# Shaping a minibinder against MgrA

Our target was MgrA, a helix-turn-helix transcriptional regulator from Streptococcus. The site was a largely helical surface, mixing hydrophobic side chains with polar and charged ones.

The target sequence: MISINDLLYQLHLADQATTHLFEKELGISLTRYQMLQYLLLHGESSQIALKDILRIDQAALARHFKILEEEGYVTRERNPLNQRESIVALTEDAREQLLTHPSAHHLSTKEQMESILTASESKELSRLLEKLVTGLEEVSLEH

The starting binder, 81 residues long: SREESRRLAIRIYRRHRARGFIGPNDILEFIKEMAENIPELSPAQLRNYRELIEVLEKKPHADPELAERTREALERAERRQ

Folding the sequences together gives this model.
């Protein structure tokens, strides 16, 4: 009964709903939150690494960095080994905020899913999503 | 080399991201794998991971043995430098 078109549309609807939920709870865009999470988990990083991780174009990345800098979440310094590249790091204030609430945002998402799906359903969905994401990333690397 | 280490770090991050960073143990496992496999972590990364472990081990459902193994892996990485 489920066609591939129906499945893709369901996935799109789930993405929209989860993105809306995250942005409502976070107060910032999901993309900017992902940038902060990566920086928290890796420390400082080059813009090239972040572009690769986020899979967005340079103009979009530049806009997000500008917003994060203006709001006091990140700093940028020129890479001494490549003057055309910036090294990005969290500010101390941003790092402290994320350490205070990093699990809160992740736990809030988990708790909301648990109110909708059973633990068994959530585990299976997680497995299927990991399989899908990993497979799609392999297809992207081939092209 | 430095470029090989960067590529490995990205692969480790992507694999853990695909599973999700849902709870404290997911992040602890990520830190442990970084400490075990990246030949040289920067001083900033080492500080970052020590602080993360301290925060995460106090969270509900944190596995104390995993936190300890992660701390030990980080200490070994620090000594290798």
């Amino acid at each position: 009964m489920i066609s591939i078109n129906d499945l893709l549309y369901q996935l799109h609807l789930a993405d929209q709903a989860t993105t809306h939920l995250f942005e409502k709870e976070l107060g910032i865009s999901l993309t900017r939150y992902q940038m902060l999470q990566y920086l928290l988990l890796h420390g400082e990083s080059s813009q090239i690494a972040l572009k690769d991780i986020l899979r967005i174009d340079q103009a979009a990345l530049a806009r997000h960095f500008k917003i994060l800098e203006e709001e006091g979440y990140v700093t940028r310094e020129r890479n001494p080994l490549n003057q055309r590249e910036s090294i990005v790091a969290l500010t101390e204030d941003a790092r402290e905020q994320l350490l205070t609430h990093p699990s809160a945002h992740h736990l809030s998402t988990k708790e909301q899913m648990e109110s909708i799906l059973t633990a068994s359903e959530s585990k299976e969905l997680s497995r299927l999503l990991e399989k899908l994401v990993t497979g799609l990333e392999e297809v992207s690397l081939e092209h | 080399s430095r470029e090989e280490s960067r590529r490995l770090a990205i692969r480790i991050y992507r694999r853990h991201r695909a599973r999700g960073f849902i709870g404290p143990n997911d992040i602890l496992e990520f830190i442990k794998e970084m400490a075990e496999n990246i030949p040289e972590l920067s001083p900033a990364q080492l500080r970052n991971y020590r602080e993360l472990i301290e925060v995460l081990e106090k969270k509900p459902h944190a596995d104390p043995e995993l936190a300890e193994r992660t701390r030990e892996a980080l200490e070994r990485a620090e000594r290798r430098q």

Nothing here was measured at the bench: both structures and outcomes were computed. Each trial mutated the baseline, meaning the best design so far. Throughout, mutated positions belong to the binder, and their contact partners to the target.

## Helices 1 and 3

The first trial changed arginine 14 to glutamate and tyrosine 49 to arginine. Arg14, on helix 1, had hydrogen-bonded to the target's Asp52 backbone near positively charged Arg55; Tyr49, on helix 3, had bonded to the Leu41 backbone. Predicted binding hardly moved, and the baseline stayed. Arg49 kept its backbone bond and Glu14 formed a salt bridge with Arg55, but the matched charges brought no net gain.

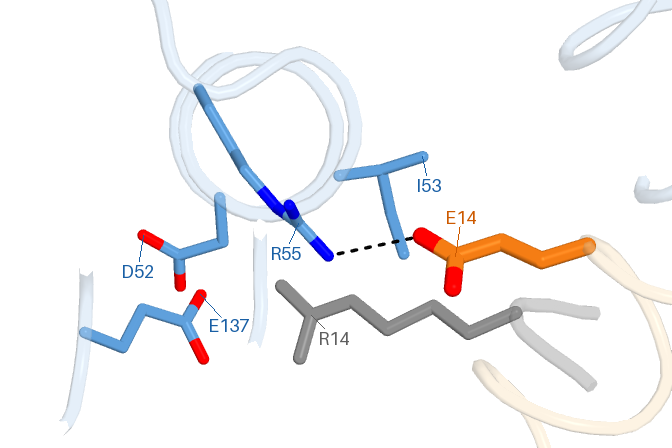
Arginine 14 to glutamate near Asp52 and Arg55, with the old side chain gray, the new orange and target residues blue. Throughout, dashed lines are the polar contacts of just the one model drawn; the text follows the consensus of the predictions, so the two can differ.

Next came leucine 56 to tyrosine and lysine 59 to histidine. Leu56 had no lasting contact, while Lys59, just beyond helix 3, grazed the target's Thr100. The pair came out level in the prediction and was dropped. The pose shifted, but Tyr56 found no partner and His59 only brushed Leu99 and Thr100.

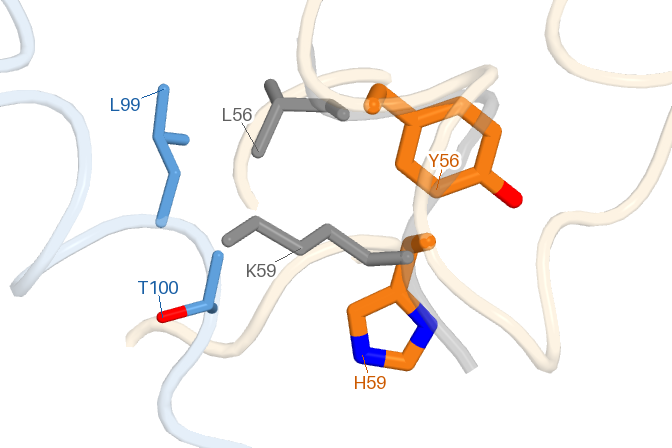
Leucine 56 to tyrosine and lysine 59 to histidine near target Leu99 and Thr100, with the old binder overlaid on the new pose.

Trial 3 changed tyrosine 13 to isoleucine, replacing a helix 1 ring nestled against the target's Tyr38, Leu41, His42 and Ile53. This was predicted to diminish binding, so tyrosine stayed. Ile13 missed Leu41 and the pose shifted, suggesting that a short, branched side chain filled this space less well.

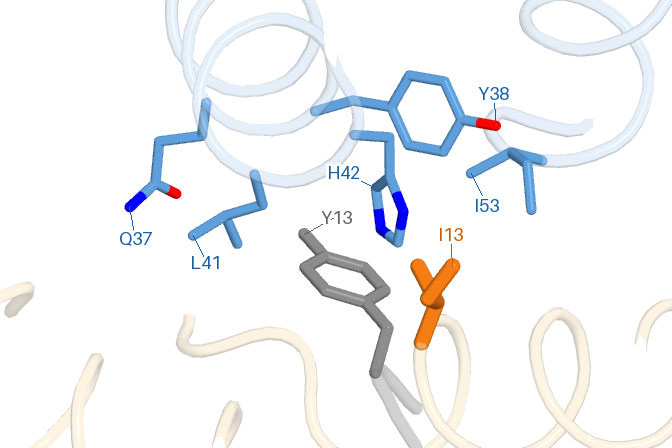
Tyrosine 13 to isoleucine among target Tyr38, Leu41, His42 and Ile53.

Trial 4 combined lysine 32 to arginine with glutamine 45 to isoleucine. Lys32, on helix 2, had no steady partner; Gln45, on helix 3, skimmed the target's His42. The variant came out ahead in the prediction and became the baseline. The contacts did not explain why: neither position gained any, and binder Tyr49 lost its backbone bond.

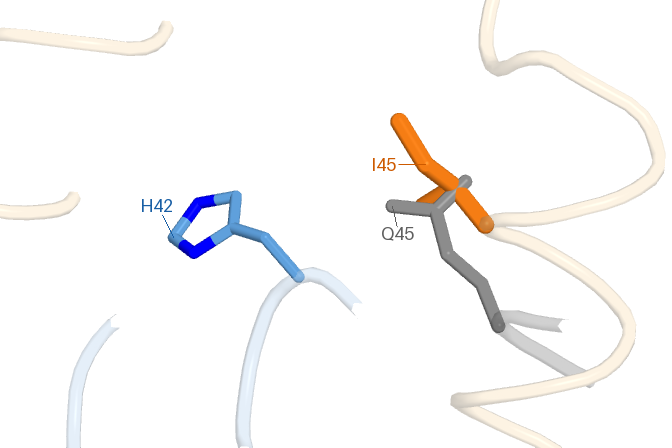
Glutamine 45 to isoleucine beside target His42.

## Around the target's Ile53 and Arg95

Trial 5 changed tyrosine 13 to phenylalanine and glutamate 51 to glutamine. Tyr13 still lay against Tyr38 and its neighbors, while Glu51, on helix 3, formed a salt bridge with Arg95. Computed binding was about the same, and neither mutation was kept. Phe13 retained Tyr38, Leu41 and Ile53, whereas Gln51 scarcely reached Arg95. The hydroxyl and the bridge seemed dispensable, although a new bridge from binder Arg6 to target Asp52 may have compensated.

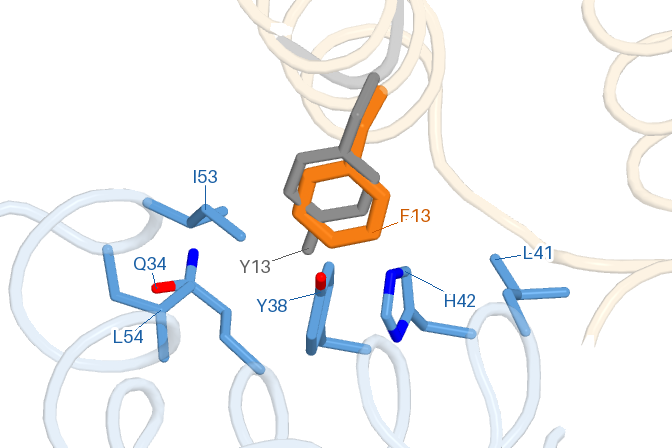
Tyrosine 13 to phenylalanine among target Tyr38, Leu41, His42 and Ile53.

Then came tyrosine 13 to tryptophan, at that same patch, with asparagine 48 to glutamine. Asn48, on helix 3, had hydrogen-bonded to the target's Arg95 and the backbones of Leu40 and Leu41. The combination was computed to be unfavorable and was set aside. In a shifted pose, Trp13 lost Leu41 and Gln48 made none of those bonds. Either larger side chain could have spoiled the fit.

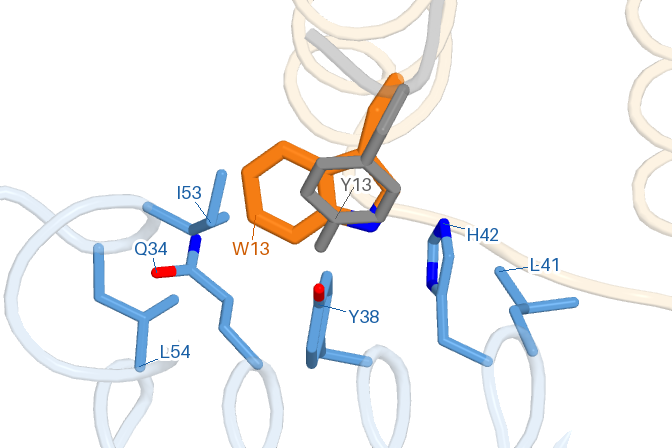
Tyrosine 13 to tryptophan among target Tyr38, Leu41, His42 and Ile53.

Trial 7 changed arginine 14 to tyrosine and leucine 52 to serine. Arg14 had contacted the target's Asp52 and Glu137; Leu52, on helix 3, had rested on Leu40 and Leu99. This variant was predicted to bind far more weakly and was discarded. Its placement was too uncertain to interpret. A small, polar serine plausibly suited those leucines poorly, but Tyr14 may also have mattered.

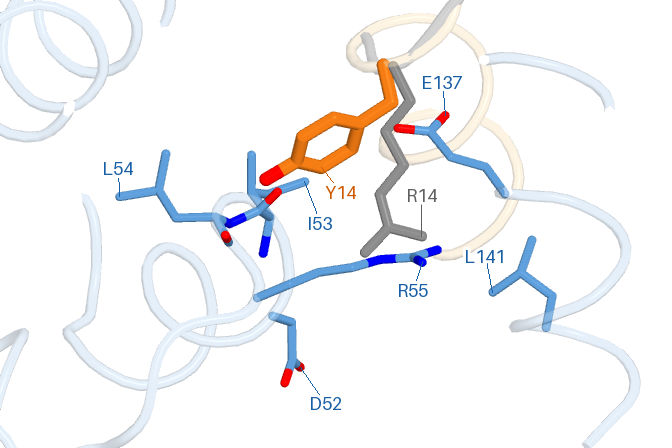
Arginine 14 to tyrosine near target Asp52, Arg55 and Glu137, with the variant overlaid on the earlier pose.

## The loop after helix 1 and the Leu99 patch

Trial 8 changed arginine 19 to glycine at the end of helix 1, removing a side chain that leaned on the target's Glu130. The mutation was predicted to boost binding and was carried forward. Gly19 only grazed Lys110, but the pose shifted: binder Arg14 and Arg17 gained contacts, while binder Tyr13 and Ile27 eased off target Leu41. Glycine's backbone freedom may have let the adjoining loop settle differently.

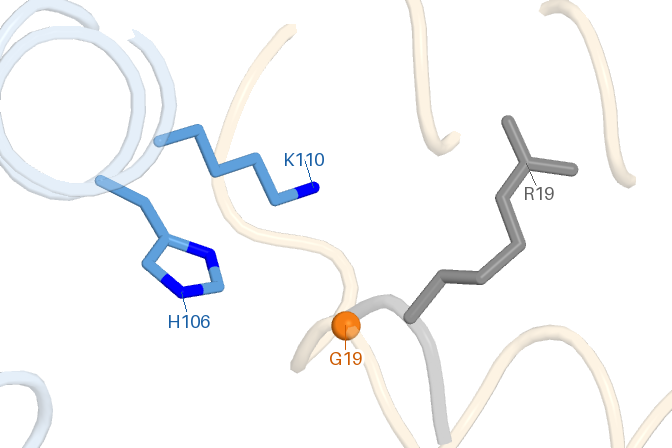
Arginine 19 to glycine near target His106 and Lys110, with the old binder overlaid on the new pose.

Next was leucine 52 to isoleucine, at the position resting on the target's Leu40 and Leu99. It was computed to be favorable and joined the baseline. The partners were unchanged, so the contacts gave no explanation; perhaps the different branching fitted more snugly.

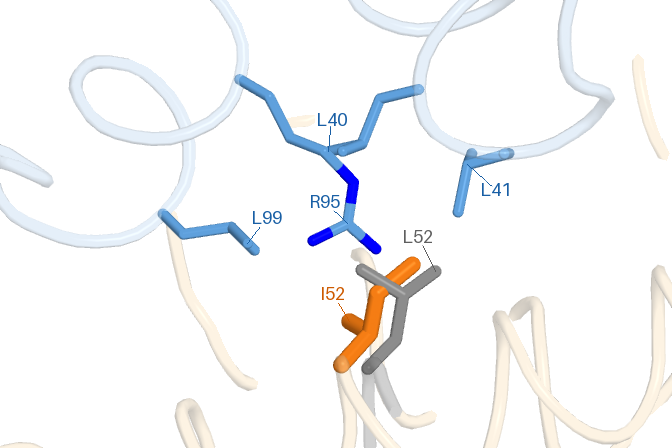
Leucine 52 to isoleucine beside target Leu40 and Leu99.

Trial 10 paired phenylalanine 21 to histidine with isoleucine 45 to phenylalanine. Phe21, in the loop, had pressed against Gln37 and Leu41, its backbone bonding to Tyr33; Ile45 had brushed His42. The pair came out far behind in the prediction and was dropped. The binder sat differently, with His21 lacking a stable partner and Phe45 against Thr100 and Pro102. Losing a hydrophobic ring or adding one elsewhere could each have displaced it.

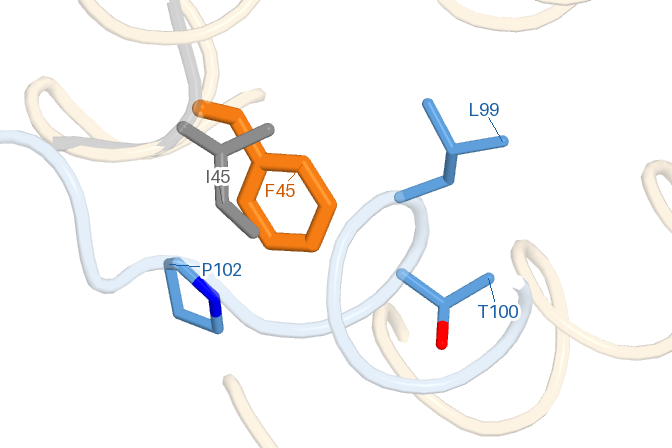
Isoleucine 45 to phenylalanine near target Thr100 and Pro102, with the old binder overlaid on the new pose.

Trial 11 changed valine 55 to leucine, where helix 3 touched the target's Leu99. Weaker binding was predicted, so valine remained. Leu55 still reached Leu99, but binder Asn48 lost its bond to the Leu41 backbone. The extra bulk may have nudged the helix.

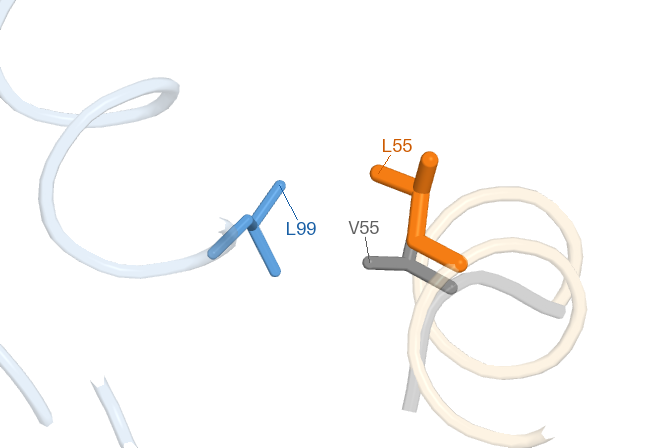
Valine 55 to leucine beside target Leu99.

Trial 12 changed tyrosine 13 to valine and isoleucine 22 to valine. Tyr13 had bonded to the target's Gln34 backbone and lain against Tyr38 and Ile53; Ile22, in the loop, had touched the target's Phe22 and Leu26. Together they were predicted to diminish binding, and the baseline held. The Gln34 bond and Leu26 contact disappeared, and binder Ile10 left Ile53. Valine was probably too short at one or both positions.

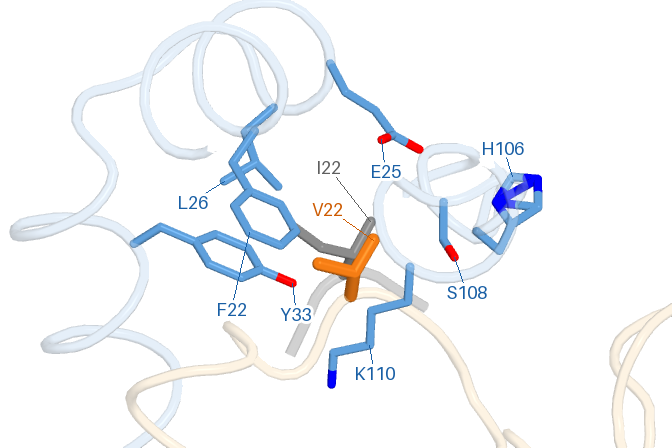
Isoleucine 22 to valine near target Phe22, Leu26 and Tyr33.

Then came isoleucine 22 to tyrosine, again facing target Phe22 and Leu26, with isoleucine 27 to glutamine, where helix 2 skimmed Gln37 and Leu41. This was computed to be strongly unfavorable and was not kept. Yet Tyr22 added Tyr33 to its partners, and Gln27 hydrogen-bonded to Gln37. Binder Val55 did lose Leu99, but the contacts hardly explained so large a drop.

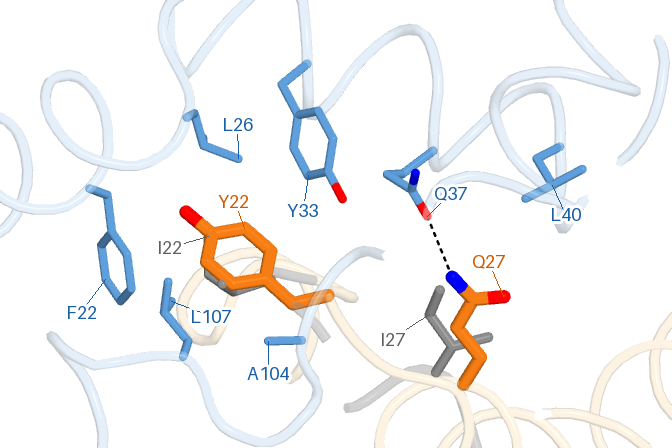
Isoleucine 22 to tyrosine and isoleucine 27 to glutamine near target Phe22, Leu26, Tyr33 and Gln37.

## Around the target's Gln34 and Tyr38

Trial 14 changed arginine 17 to leucine and isoleucine 45 to leucine. Arg17, on helix 1, had packed against and hydrogen-bonded with Gln34 and Leu54; Ile45 still only brushed His42. The variant was predicted to bind more tightly and became the baseline. Leu17 kept Gln34 and traded Leu54 for Tyr38, while Leu45 settled onto His42. Better nonpolar packing at either position could have been responsible.

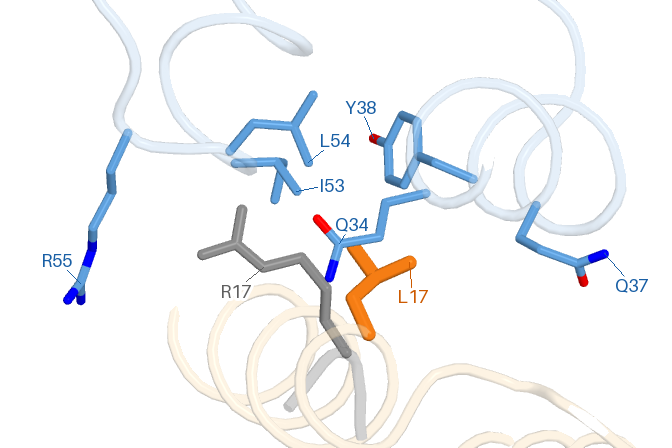
Arginine 17 to leucine among target Gln34, Tyr38 and Leu54.

Trial 15 changed leucine 17 to tyrosine, at that contact with Gln34 and Tyr38. It came out behind in the prediction, leaving leucine in place. Tyr17 bonded to the Gln34 and Met35 backbones but lost Tyr38, while binder Arg14 lost a salt bridge and binder Asn48 a hydrogen bond. Accommodating the ring apparently cost more than its bonds returned.

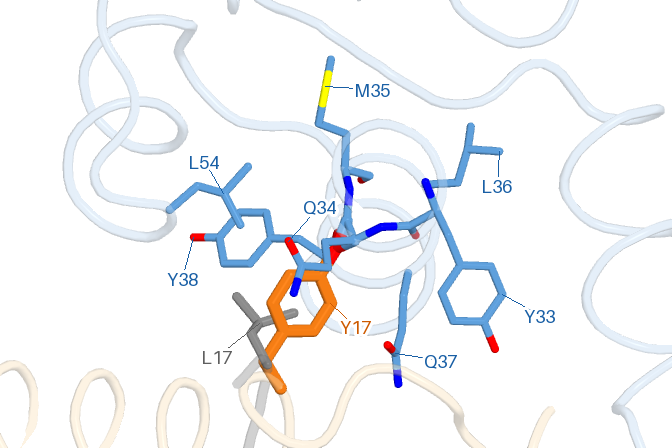
Leucine 17 to tyrosine among target Gln34, Met35, Gln37 and Tyr38.

## The edges of the interface

Trial 16 changed arginine 32 to lysine, restoring the starting residue, and lysine 59 to asparagine. Arg32 had no lasting partner, and Lys59 grazed Leu99 and Thr100. The pair was predicted to boost binding and was adopted. Lys32 stayed unengaged, while Asn59 hydrogen-bonded to the Leu99 backbone; binder His16, Gly20 and Phe21 also gained contacts. Asn59's bond may have helped, though neither mutation was tested alone.

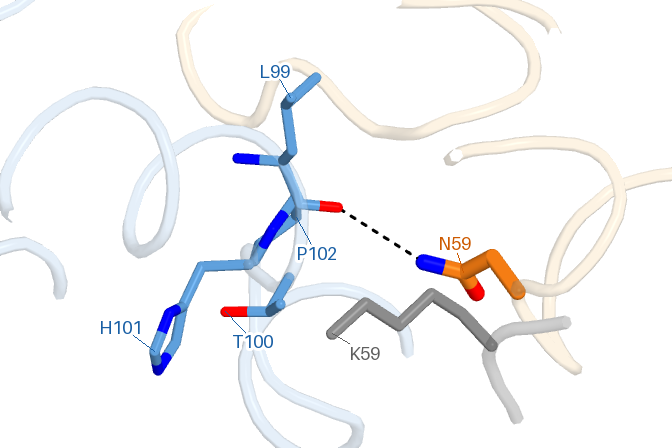
Lysine 59 to asparagine beside target Leu99 and Thr100.

Trial 17 combined isoleucine 10 to lysine with glutamate 68 to arginine. Ile10, on helix 1, had rested on the target's Ile53; Glu68, on helix 4, had no steady contact. The prediction was essentially unchanged, so the baseline stood. Lys10 kept Ile53 and added a salt bridge to Asp52, while Arg68 found no partner. The cost of stripping water from those charges may have offset the bridge.

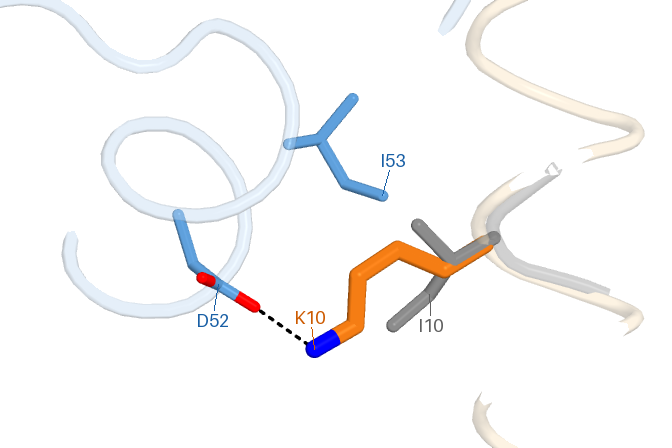
Isoleucine 10 to lysine beside target Asp52 and Ile53.

## The whole interface

The best design came from trial 16 and was predicted to bind far more tightly than the start. It carried arginine 17 to leucine, arginine 19 to glycine, glutamine 45 to leucine, leucine 52 to isoleucine and lysine 59 to asparagine.

Its sequence: SREESRRLAIRIYRRHLAGGFIGPNDILEFIKEMAENIPELSPALLRNYREIIEVLEKNPHADPELAERTREALERAERRQ

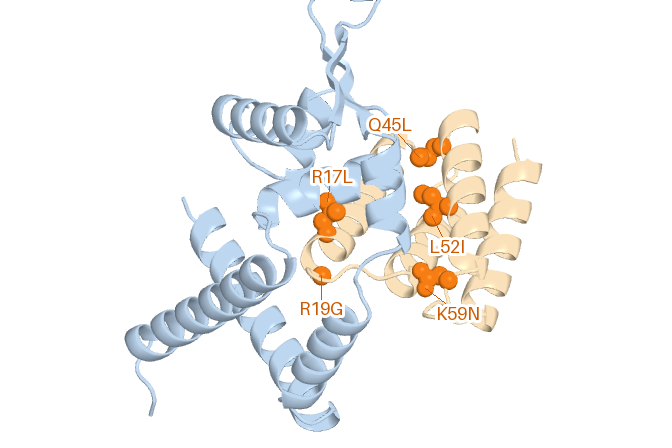
The final complex, with the target pale blue, the binder pale orange and side chains that differ from the start as orange spheres.

So what did this target want? On binder helix 1, the predictions favored tyrosine or phenylalanine at 13 against target Tyr38 and Ile53, leucine over tyrosine at 17, and glycine at 19. In the loop, they favored keeping hydrophobic Phe21 and Ile22, though both were changed only alongside other mutations.

On helix 3, the favored design placed leucine at 45 against target His42, and a short hydrogen-bonding asparagine at 48 against Arg95 and the Leu40 and Leu41 backbones. Compact, branched Ile52 and Val55 met target Leu99, whose backbone bonded to binder Asn59.

The predictions argued against small aliphatic residues at 13 and extra bulk at 55 and, less certainly, against tryptophan at 13, glutamine at 48 and serine at 52. Variants with new salt bridges at 10 or 14 gained nothing overall. Side-chain fit appeared to matter more than added charge pairs.